# Designing an antibody against a Calidithermus TipAS domain

The target is a TipAS antibiotic-recognition domain-containing protein from Calidithermus, possibly just one domain of it. The site combines helical surfaces with loops rich in glycine.

Target sequence: MKPLDELFREAGEAHHRAFAHAGGDDPQWPRWYAEYLHPRLQAYARRPLGREELAEWLARMGREVQGPGWPAQYARRFSEEYGRE

Starting antibody Fv: VH: EVQLQESGPSLVKPSQTLSLTCSVTGDSINSRFWSWIRKFPGNKLEYMGYISGPGGTNYHPSLKSRISITRDTSKNQYYLQLNSVTTEDTATYYCARSSPIYWGQGTSVTVSS VL: DIVLTQSPATLSVTPGDSVSLSCRASQSVKKFLHWYQQKSHESPRLLIKYASQSLSGIPSRFSGSGSGTDFTLSINSVETEDFGMYFCQQSESGMRTFGGGTKLEIK

Folding the sequences together gives this model.
């Protein structure tokens, strides 16, 4: 099972590829990330996660987190809020 | 219509930190890519770095040890800090939205004793 | 780091001439190459995106071609308002870079 911070970094890379023709611009990026991550995050969560809940969590993370270490910060916060014991 | 406006000091002494603000109207900075770009005397452009929707930043390798780009989404502003400046940092500084790029008008910064 | 090399550094022409400006990338940037114009005392202006895509409001005398490593901006019948700096910029990698620029000046 890959490290959770790698999964968030991969989501960012996949998003850049999917939106290359828009220069990476996506006003709805939390929804897109949620669709990408939803099937991939279930094994890391103590309970099933809905797409809408994940999108709302991602939007909040975008307001609170910044810097080159954002994938590790997302991973830490996801584990704190949703992680298995 | 999106508008970007740079603000900050026009004169900074060597070894100090250059701090600039980009104020954005007509679009939200919590998505897309928001950049700092500078133009040196002699008409050379340097892409300094950006901050993106998730909050991720990416910096030019030559600046990586001295640059910080941050934002305050509640004010719809993002910022440049450039530490330990020298006279070689004298330039016109632009904020810009990603590609295609909307540009601010630019602010001239001189680094001098 | 992807290096963009623009040539010539300076191009002196008479209004009415047609010219080509070159941008070469150190590795493939596919079609993710953009052209900007910057006149004295103005911010850069996007002319051509993704190697060859025109934009609303840009005169049709500007066109772009190329892919991979070799790109050209063509100006058919240069007008007096066209003099200034021209830059290419790539967005293929996460770190975007500019070329060194070509100055288009009156002969």
């Amino acid at each position: 099972m890959k490290p959770l911070d790698e999964l968030f970094r991969e989501a960012g890379e996949a998003h850049h590829r999917a939106f290359a023709h828009a220069g990476g611009d996506d006003p709805q990026w939390p929804r897109w990330y949620a669709e990408y991550l939803h099937p991939r995050l279930q094994a890391y969560a103590r309970r099933p996660l809905g797409r809408e809940e994940l999108a709302e969590w991602l939007a909040r993370m975008g307001r609170e987190v910044q810097g080159p270490g954002w994938p590790a910060q997302y991973a830490r916060r996801f584990s704190e809020e949703y992680g298995r014991e | 219509e999106v508008q970007l406006q740079e603000s900050g000091p026009s004169l900074v002494k060597p070894s100090q930190t250059l701090s600039l603000t980009c104020s954005v109207t007509g679009d939200s900075i919590n998505s897309r890519f928001w950049s700092w770009i500078r133009k040196f005397p002699g008409n050379k452009l340097e892409y300094m770095g950006y901050i993106s929707g998730p909050g991720g930043t990416n910096y030019h390798p030559s600046l990586k040890s001295r640059i910080s780009i941050t934002r305050d989404t509640s004010k719809n502003q993002y910022y440049l800090q450039l530490n330990s400046v020298t006279t070689e940092d004298t330039a016109t500084y632009y904020c810009a939205r990603s590609s295609p790029i909307y540009w601010g008008q630019g602010t001239s910064v001189t680094v001098s004793s | 780091d992807i290096v963009l090399t623009q040539s010539p550094a300076t191009l002196s022409v008479t209004p009415g001439d047609s010219v080509s400006l070159s941008c070469r990338a150190s590795q493939s940037v596919k079609k993710f190459l953009h052209w900007y114009q910057q006149k004295s005392h103005e911010s850069p202006r996007l002319l051509i995106k993704y190697a060859s895509q025109s934009l609303s409001g840009i005169p049709s005398r500007f066109s772009g071609s190329g892919s991979g490593t070799d790109f050209t901006l063509s100006i058919n019948s240069v007008e007096t308002e066209d003099f200034g700096m021209y830059f290419c910029q790539q967005s293929e990698s996460g770190m975007r870079t500019f070329g060194g620029g070509t100055k288009l000046e009156i002969k």

Binder residues are marked HC (heavy chain) or LC (light chain) and numbered sequentially along each chain. All structures and effects on binding come from computational prediction, not measurement. Each variant is built on and compared with the current lead, initially the starting antibody.

## HC N30T/LC G94F

Problem: What would you anticipate for binding after HC N30T/LC G94F?

Solution: A predicted improvement, and both replacements carry forward. In CDR-H1, Thr30 keeps the backbone hydrogen bond to target Trp29. In CDR-L3, Phe94 packs against target His16, where glycine made no lasting contact. This ring contact plausibly outweighs losses elsewhere, including HC Phe33's packing on the same histidine.

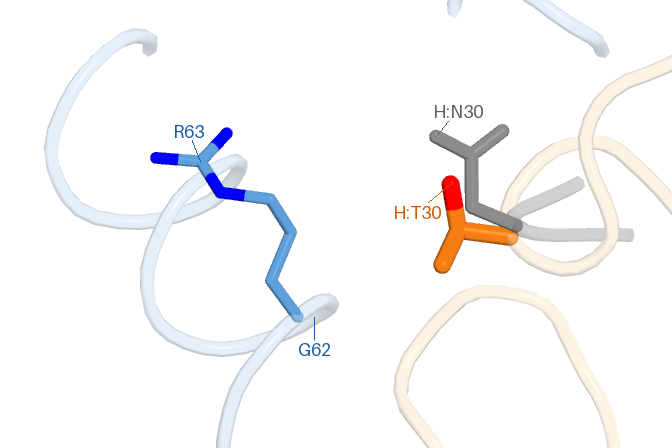
HC N30T near target Gly62 and Arg63, with the old side chain gray, the new one orange and target residues blue. Throughout, dashed lines are the polar contacts of just the one model drawn; the description keeps to bonds found in a majority of the models.

## HC G56Y/S98G

Problem: Up, down or flat: predicted binding after HC G56Y/S98G?

Solution: Far down, with no reliable pose. HC Gly56 in CDR-H2 only grazes target Gly67 and Trp70 in the lead, while HC Ser98 in CDR-H3 hydrogen-bonds to target Asp25. Losing that hydroxyl may matter, as may fitting tyrosine into these particular surroundings.

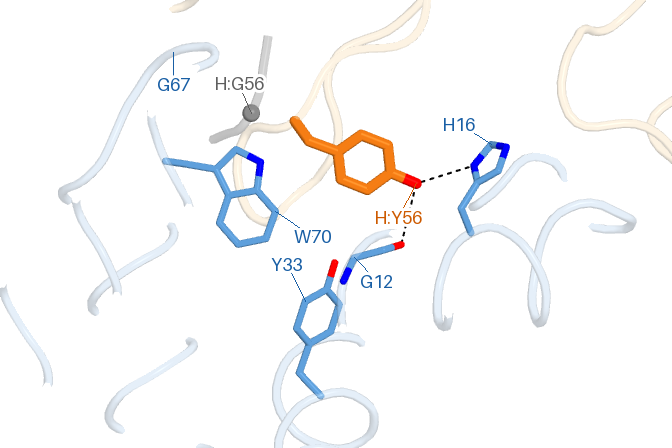
HC G56Y with target Gly12, His16, Tyr33, Gly67 and Trp70.

## HC G55I/LC Y50S

Problem: Does HC G55I/LC Y50S leave predicted affinity intact?

Solution: No, it drops sharply, and the pose is uncertain. The lead's HC Gly55 bonds backbone to backbone with target Gly67, a close approach that branched isoleucine may obstruct. Serine also removes the CDR-L2 ring that packs on target His21.

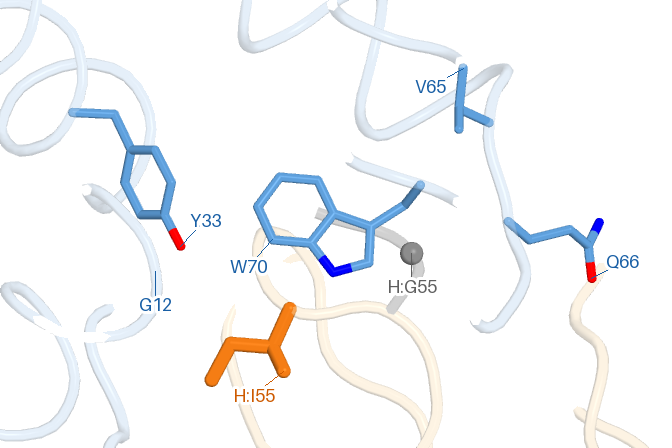
HC G55I, laid onto the earlier pose, with target Tyr33, Val65, Gln66 and Trp70.

## HC I51L/G53Q/G56Q/LC Y50L

Problem: Is HC I51L/G53Q/G56Q/LC Y50L a predicted improvement?

Solution: No, a large regression. The CDR-H2 glutamines add hydrogen bonds to target Gly24 and Trp70, but the loop loses its hold on target Gly67, and HC Leu51 loses a faint contact with target Gln66. LC Leu50 merely brushes target His21, without tyrosine's hydrogen bond. The new bonds apparently cannot repay these losses.

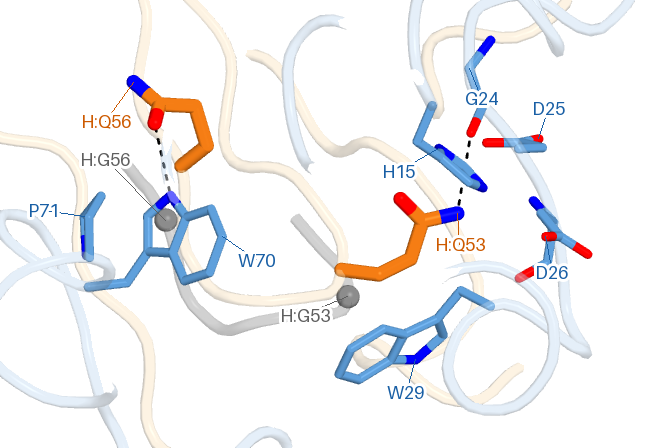
HC G53Q/G56Q with target Gly24, Trp29 and Trp70.

## HC S98G/LC F32Y

Problem: After HC S98G/LC F32Y, does predicted binding go down?

Solution: Yes, it goes down. LC Tyr32 in CDR-L1 extends its packing from target Ala20 to His21, but HC Gly98 cannot hydrogen-bond to target Asp25. Both variants lacking this serine fare worse, suggesting that the carboxylate needs its donor.

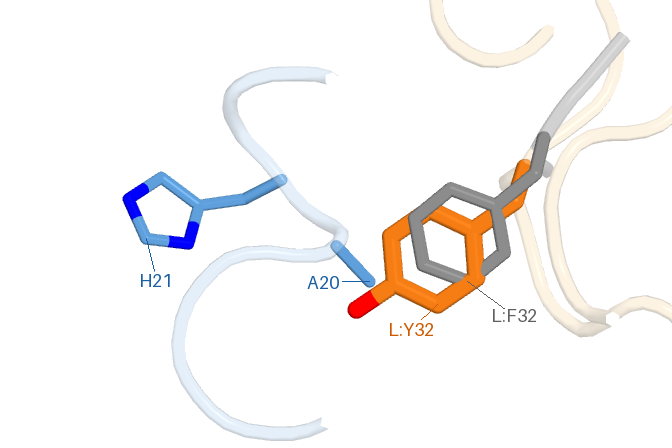
LC F32Y with target Ala20 and His21.

## HC S31N/G55S

Problem: What outcome would you expect from HC S31N/G55S?

Solution: A large predicted decline. HC Asn31 still packs on target Pro27. HC Ser55 bonds to the backbone of target Gln66 and Gly67, but HC Thr57 leaves Gly67 and HC Phe33 loses its backbone bond to target Asp25. Even a small side chain at HC 55 may disturb the fit.

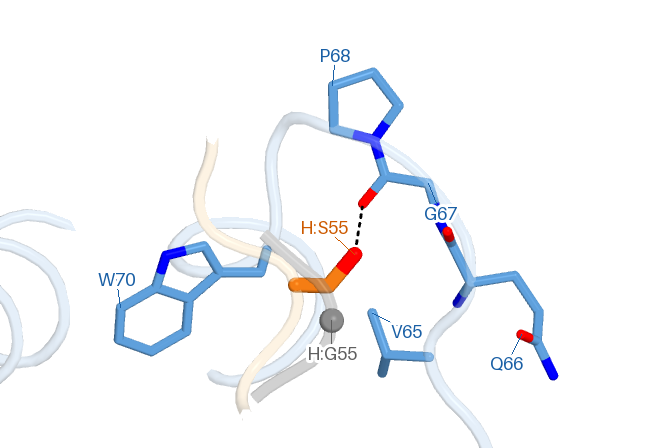
HC G55S with target Val65, Gln66 and Gly67.

## HC T30N/G53M/G56S/LC F32L

Problem: Does HC T30N/G53M/G56S/LC F32L send predicted binding up, down or nowhere?

Solution: Steeply down, with no trustworthy pose. HC Asn30 restores the starting residue, and LC Leu32 removes a ring from target Ala20. Both CDR-H2 glycines gain side chains, and methionine may crowd target Trp29 and Gly62, though no replacement is tested alone.

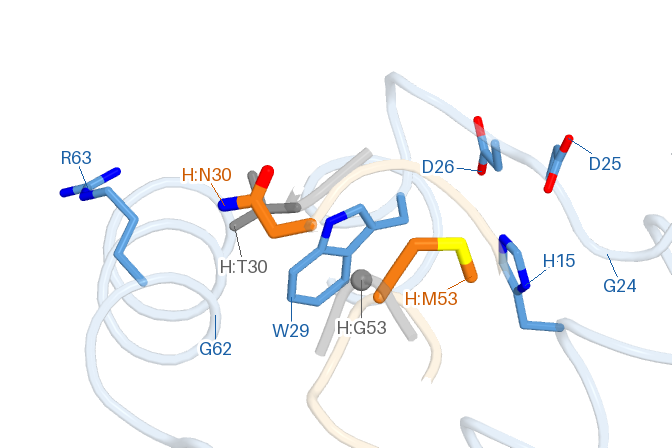
HC G53M/T30N with target Trp29, Gly62 and Arg63.

## HC R32N/G53K/G56A/LC F94I

Problem: Does predicted affinity survive HC R32N/G53K/G56A/LC F94I?

Solution: No, it falls heavily, and the model cannot place the binder with confidence. Neutral asparagine cannot reproduce HC Arg32's salt bridge to target Asp25, and LC Ile94 removes the ring against target His16. The same CDR-H2 glycines are again replaced, so several causes are possible.

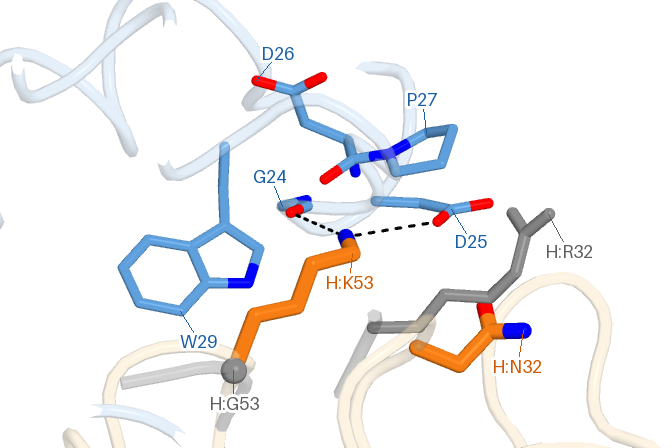
HC G53K/R32N with target Asp25, Pro27 and Trp29.

## HC F33S/LC F32P

Problem: Does HC F33S/LC F32P improve modelled binding?

Solution: No, it is a regression. LC Pro32 still packs on target Ala20, but HC Ser33 gives up phenylalanine's contacts with target Gly24 and Asp25. HC Arg32's salt bridge and HC Ser98's hydrogen bond also disappear. Releasing Asp25 probably matters more than losing the ring itself.

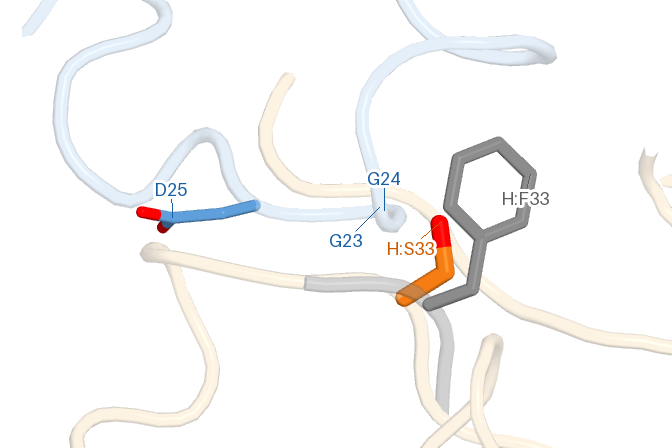
HC F33S with target Gly23, Gly24 and Asp25.

## HC S31K/LC S93M

Problem: Is binding expected to fall with HC S31K/LC S93M?

Solution: Yes, substantially. HC Lys31 packs on target Pro27 as serine does, and LC Met93 in CDR-L3 loses only a glancing contact with target His16. These contacts do not explain so large a drop.

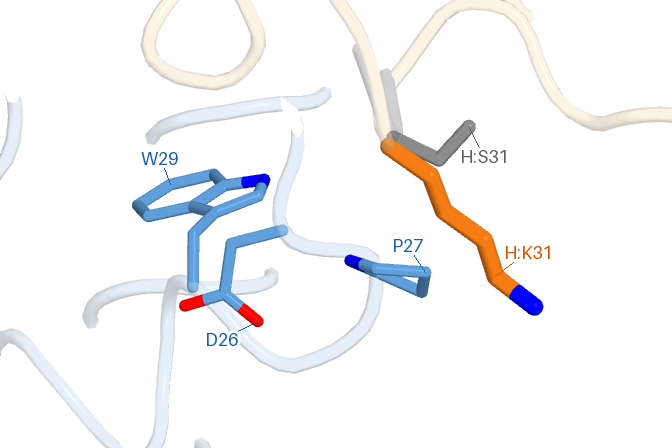
HC S31K with target Asp26, Pro27 and Trp29.

## HC T30K/T57Y

Problem: If you tried HC T30K/T57Y, what would you anticipate?

Solution: A predicted decline. The binder adopts a different pose, with HC Lys30 grazing target Ala18 and Trp32 and the HC Tyr57 backbone bonding to target Arg51. The threonines' contacts with target Trp29 and Gly67 vanish, suggesting that one or both larger side chains fit the original arrangement poorly.

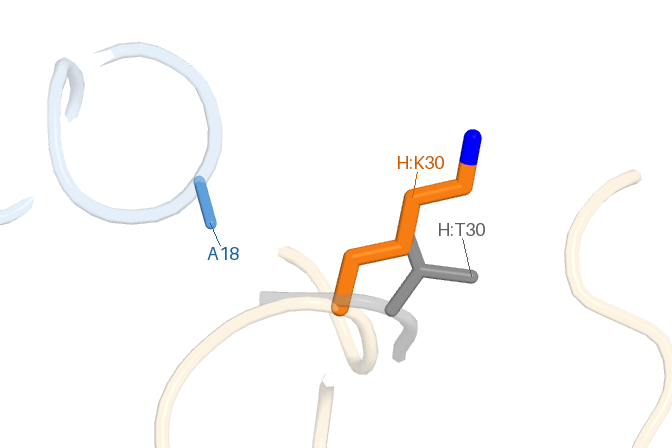
HC T30K near target Ala18, with the old binder laid onto the new pose.

## HC S99L/LC R96Y

Problem: Up, down or flat: modelled binding with HC S99L/LC R96Y?

Solution: Up, and this becomes the current lead. In CDR-H3, Leu99 packs on target Ala22, which serine hardly reaches. In CDR-L3, Tyr96 trades arginine's bond to the target Gly23 backbone for one to Ala20, and packs on both residues. Nonpolar surface likely suits this alanine- and glycine-rich loop. The pose shifts, and HC Arg32 takes over target Pro27 from HC Ser31.

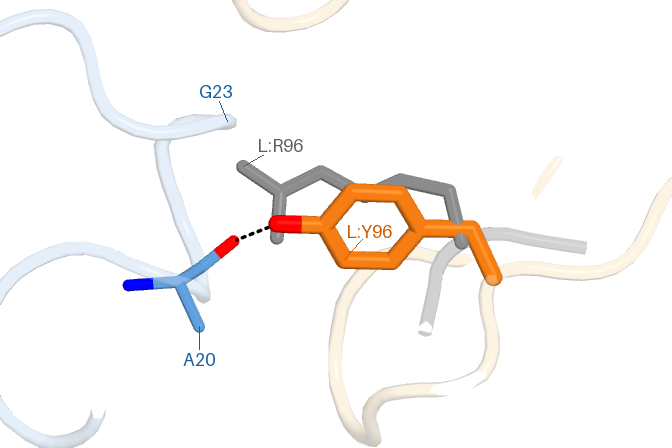
LC R96Y with target Ala20 and Gly23, the old binder laid onto the new pose.

## HC F33G/S52G/G56Y/LC F32Y

Problem: Is predicted affinity preserved after HC F33G/S52G/G56Y/LC F32Y?

Solution: It actually increases, and all these replacements carry forward. HC Tyr56 packs against target Gly12, Glu13, His16 and Trp70 and hydrogen-bonds to Glu13, while HC Asn58 gains a bond to His16. HC Gly33 surrenders packing on target Gly23 and Gly24, HC 52 remains without steady contact, and LC Tyr32 stays on target His21.

Both tyrosines appeared earlier in poorer variants, each alongside HC S98G. Here that serine remains, and the new glycines or shifted pose may make room for HC Tyr56.

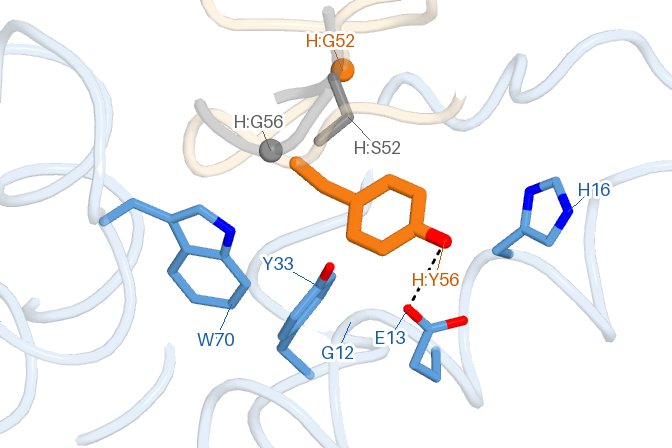
HC G56Y/S52G with target Gly12, Glu13, His16 and Trp70.

## HC S31V/R32Y/P54W/LC S91T

Problem: Does HC S31V/R32Y/P54W/LC S91T represent a predicted improvement?

Solution: No, a major regression. HC Val31 and LC Thr91 preserve their predecessors' contacts, but HC Tyr32 forfeits the salt bridge to target Asp25. HC Trp54 gains a hydrogen bond to target Tyr33 yet loses proline's packing on Tyr74. Lost charge and extra bulk are both plausible causes.

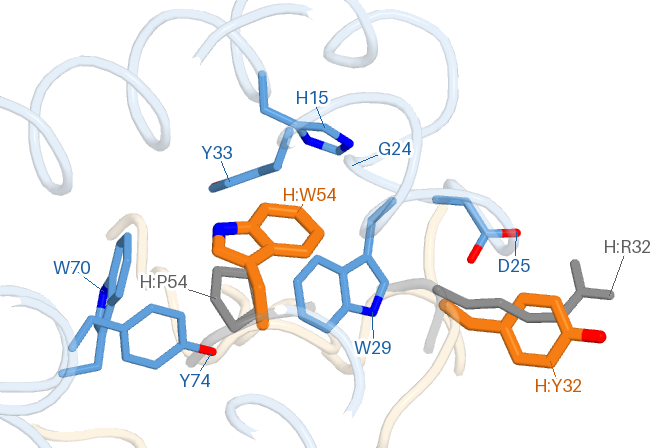
HC P54W/R32Y with target Asp25, Trp29, Tyr33, Trp70 and Tyr74.

## HC P54R/LC Y32D

Problem: Does predicted binding drop after HC P54R/LC Y32D?

Solution: Yes, severely, leaving no dependable pose. The lead's HC Pro54 nestles among target Trp29, Tyr33, Trp70 and Tyr74, and LC Tyr32 lies against target His21. Both replacements put charge at packing positions, where it is probably costly to bury.

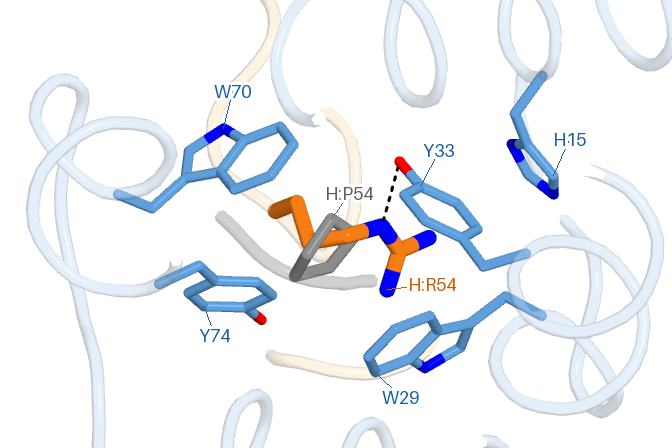
HC P54R with target Trp29, Tyr33, Trp70 and Tyr74.

## HC R32I/LC S91H

Problem: What would you expect from HC R32I/LC S91H?

Solution: A decline in predicted binding. HC Ile32 touches target Asp25 without a salt bridge, and HC Ser98's bond to it also goes. LC His91 packs on target His21 but loses serine's hydrogen bonds. Packing alone seems a poor substitute for these polar interactions.

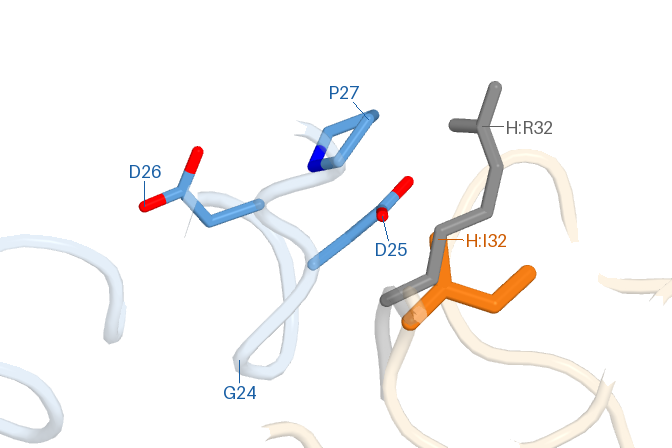
HC R32I with target Asp25 and Pro27.

## What the target wants

The best design carries HC N30T/F33G/S52G/G56Y/S99L and LC F32Y/G94F/R96Y. Its predicted binding is far better than the start's, with a confidently modelled interface.

Final sequence: VH: EVQLQESGPSLVKPSQTLSLTCSVTGDSITSRGWSWIRKFPGNKLEYMGYIGGPGYTNYHPSLKSRISITRDTSKNQYYLQLNSVTTEDTATYYCARSLPIYWGQGTSVTVSS VL: DIVLTQSPATLSVTPGDSVSLSCRASQSVKKYLHWYQQKSHESPRLLIKYASQSLSGIPSRFSGSGSGTDFTLSINSVETEDFGMYFCQQSESFMYTFGGGTKLEIK

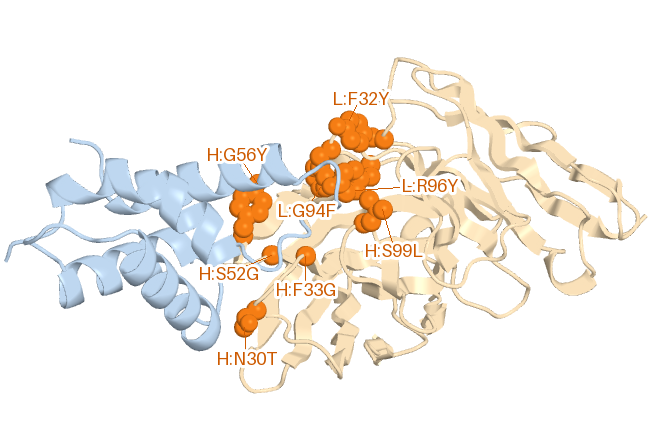
The final complex, target pale blue and binder pale orange, with side chains that differ from the start as orange spheres.

The predictions favor a positive charge at HC 32 and a small hydroxyl at HC 98, both serving target Asp25. They favor compact proline at HC 54 in the target's aromatic cluster. Around target His16, they favor rings at HC 50, HC 56 and LC 94 and a polar HC Asn58, with HC Tyr56 accompanied by glycines at HC 33 and 52.

Along the target loop from Ala20 to Gly23, the preferred side chains are leucine at HC 99, tyrosines at LC 32, 50 and 96, and hydrogen-bonding serine at LC 91. HC Thr30 and framework HC Thr73 hold the region around target Arg63 and Gln66.

The predictions disfavor enlarging HC Gly53 or Gly55, putting bulk or charge at HC 54, and abandoning target Asp25 or His21. Because every variant combines replacements, these preferences are inferences about individual positions.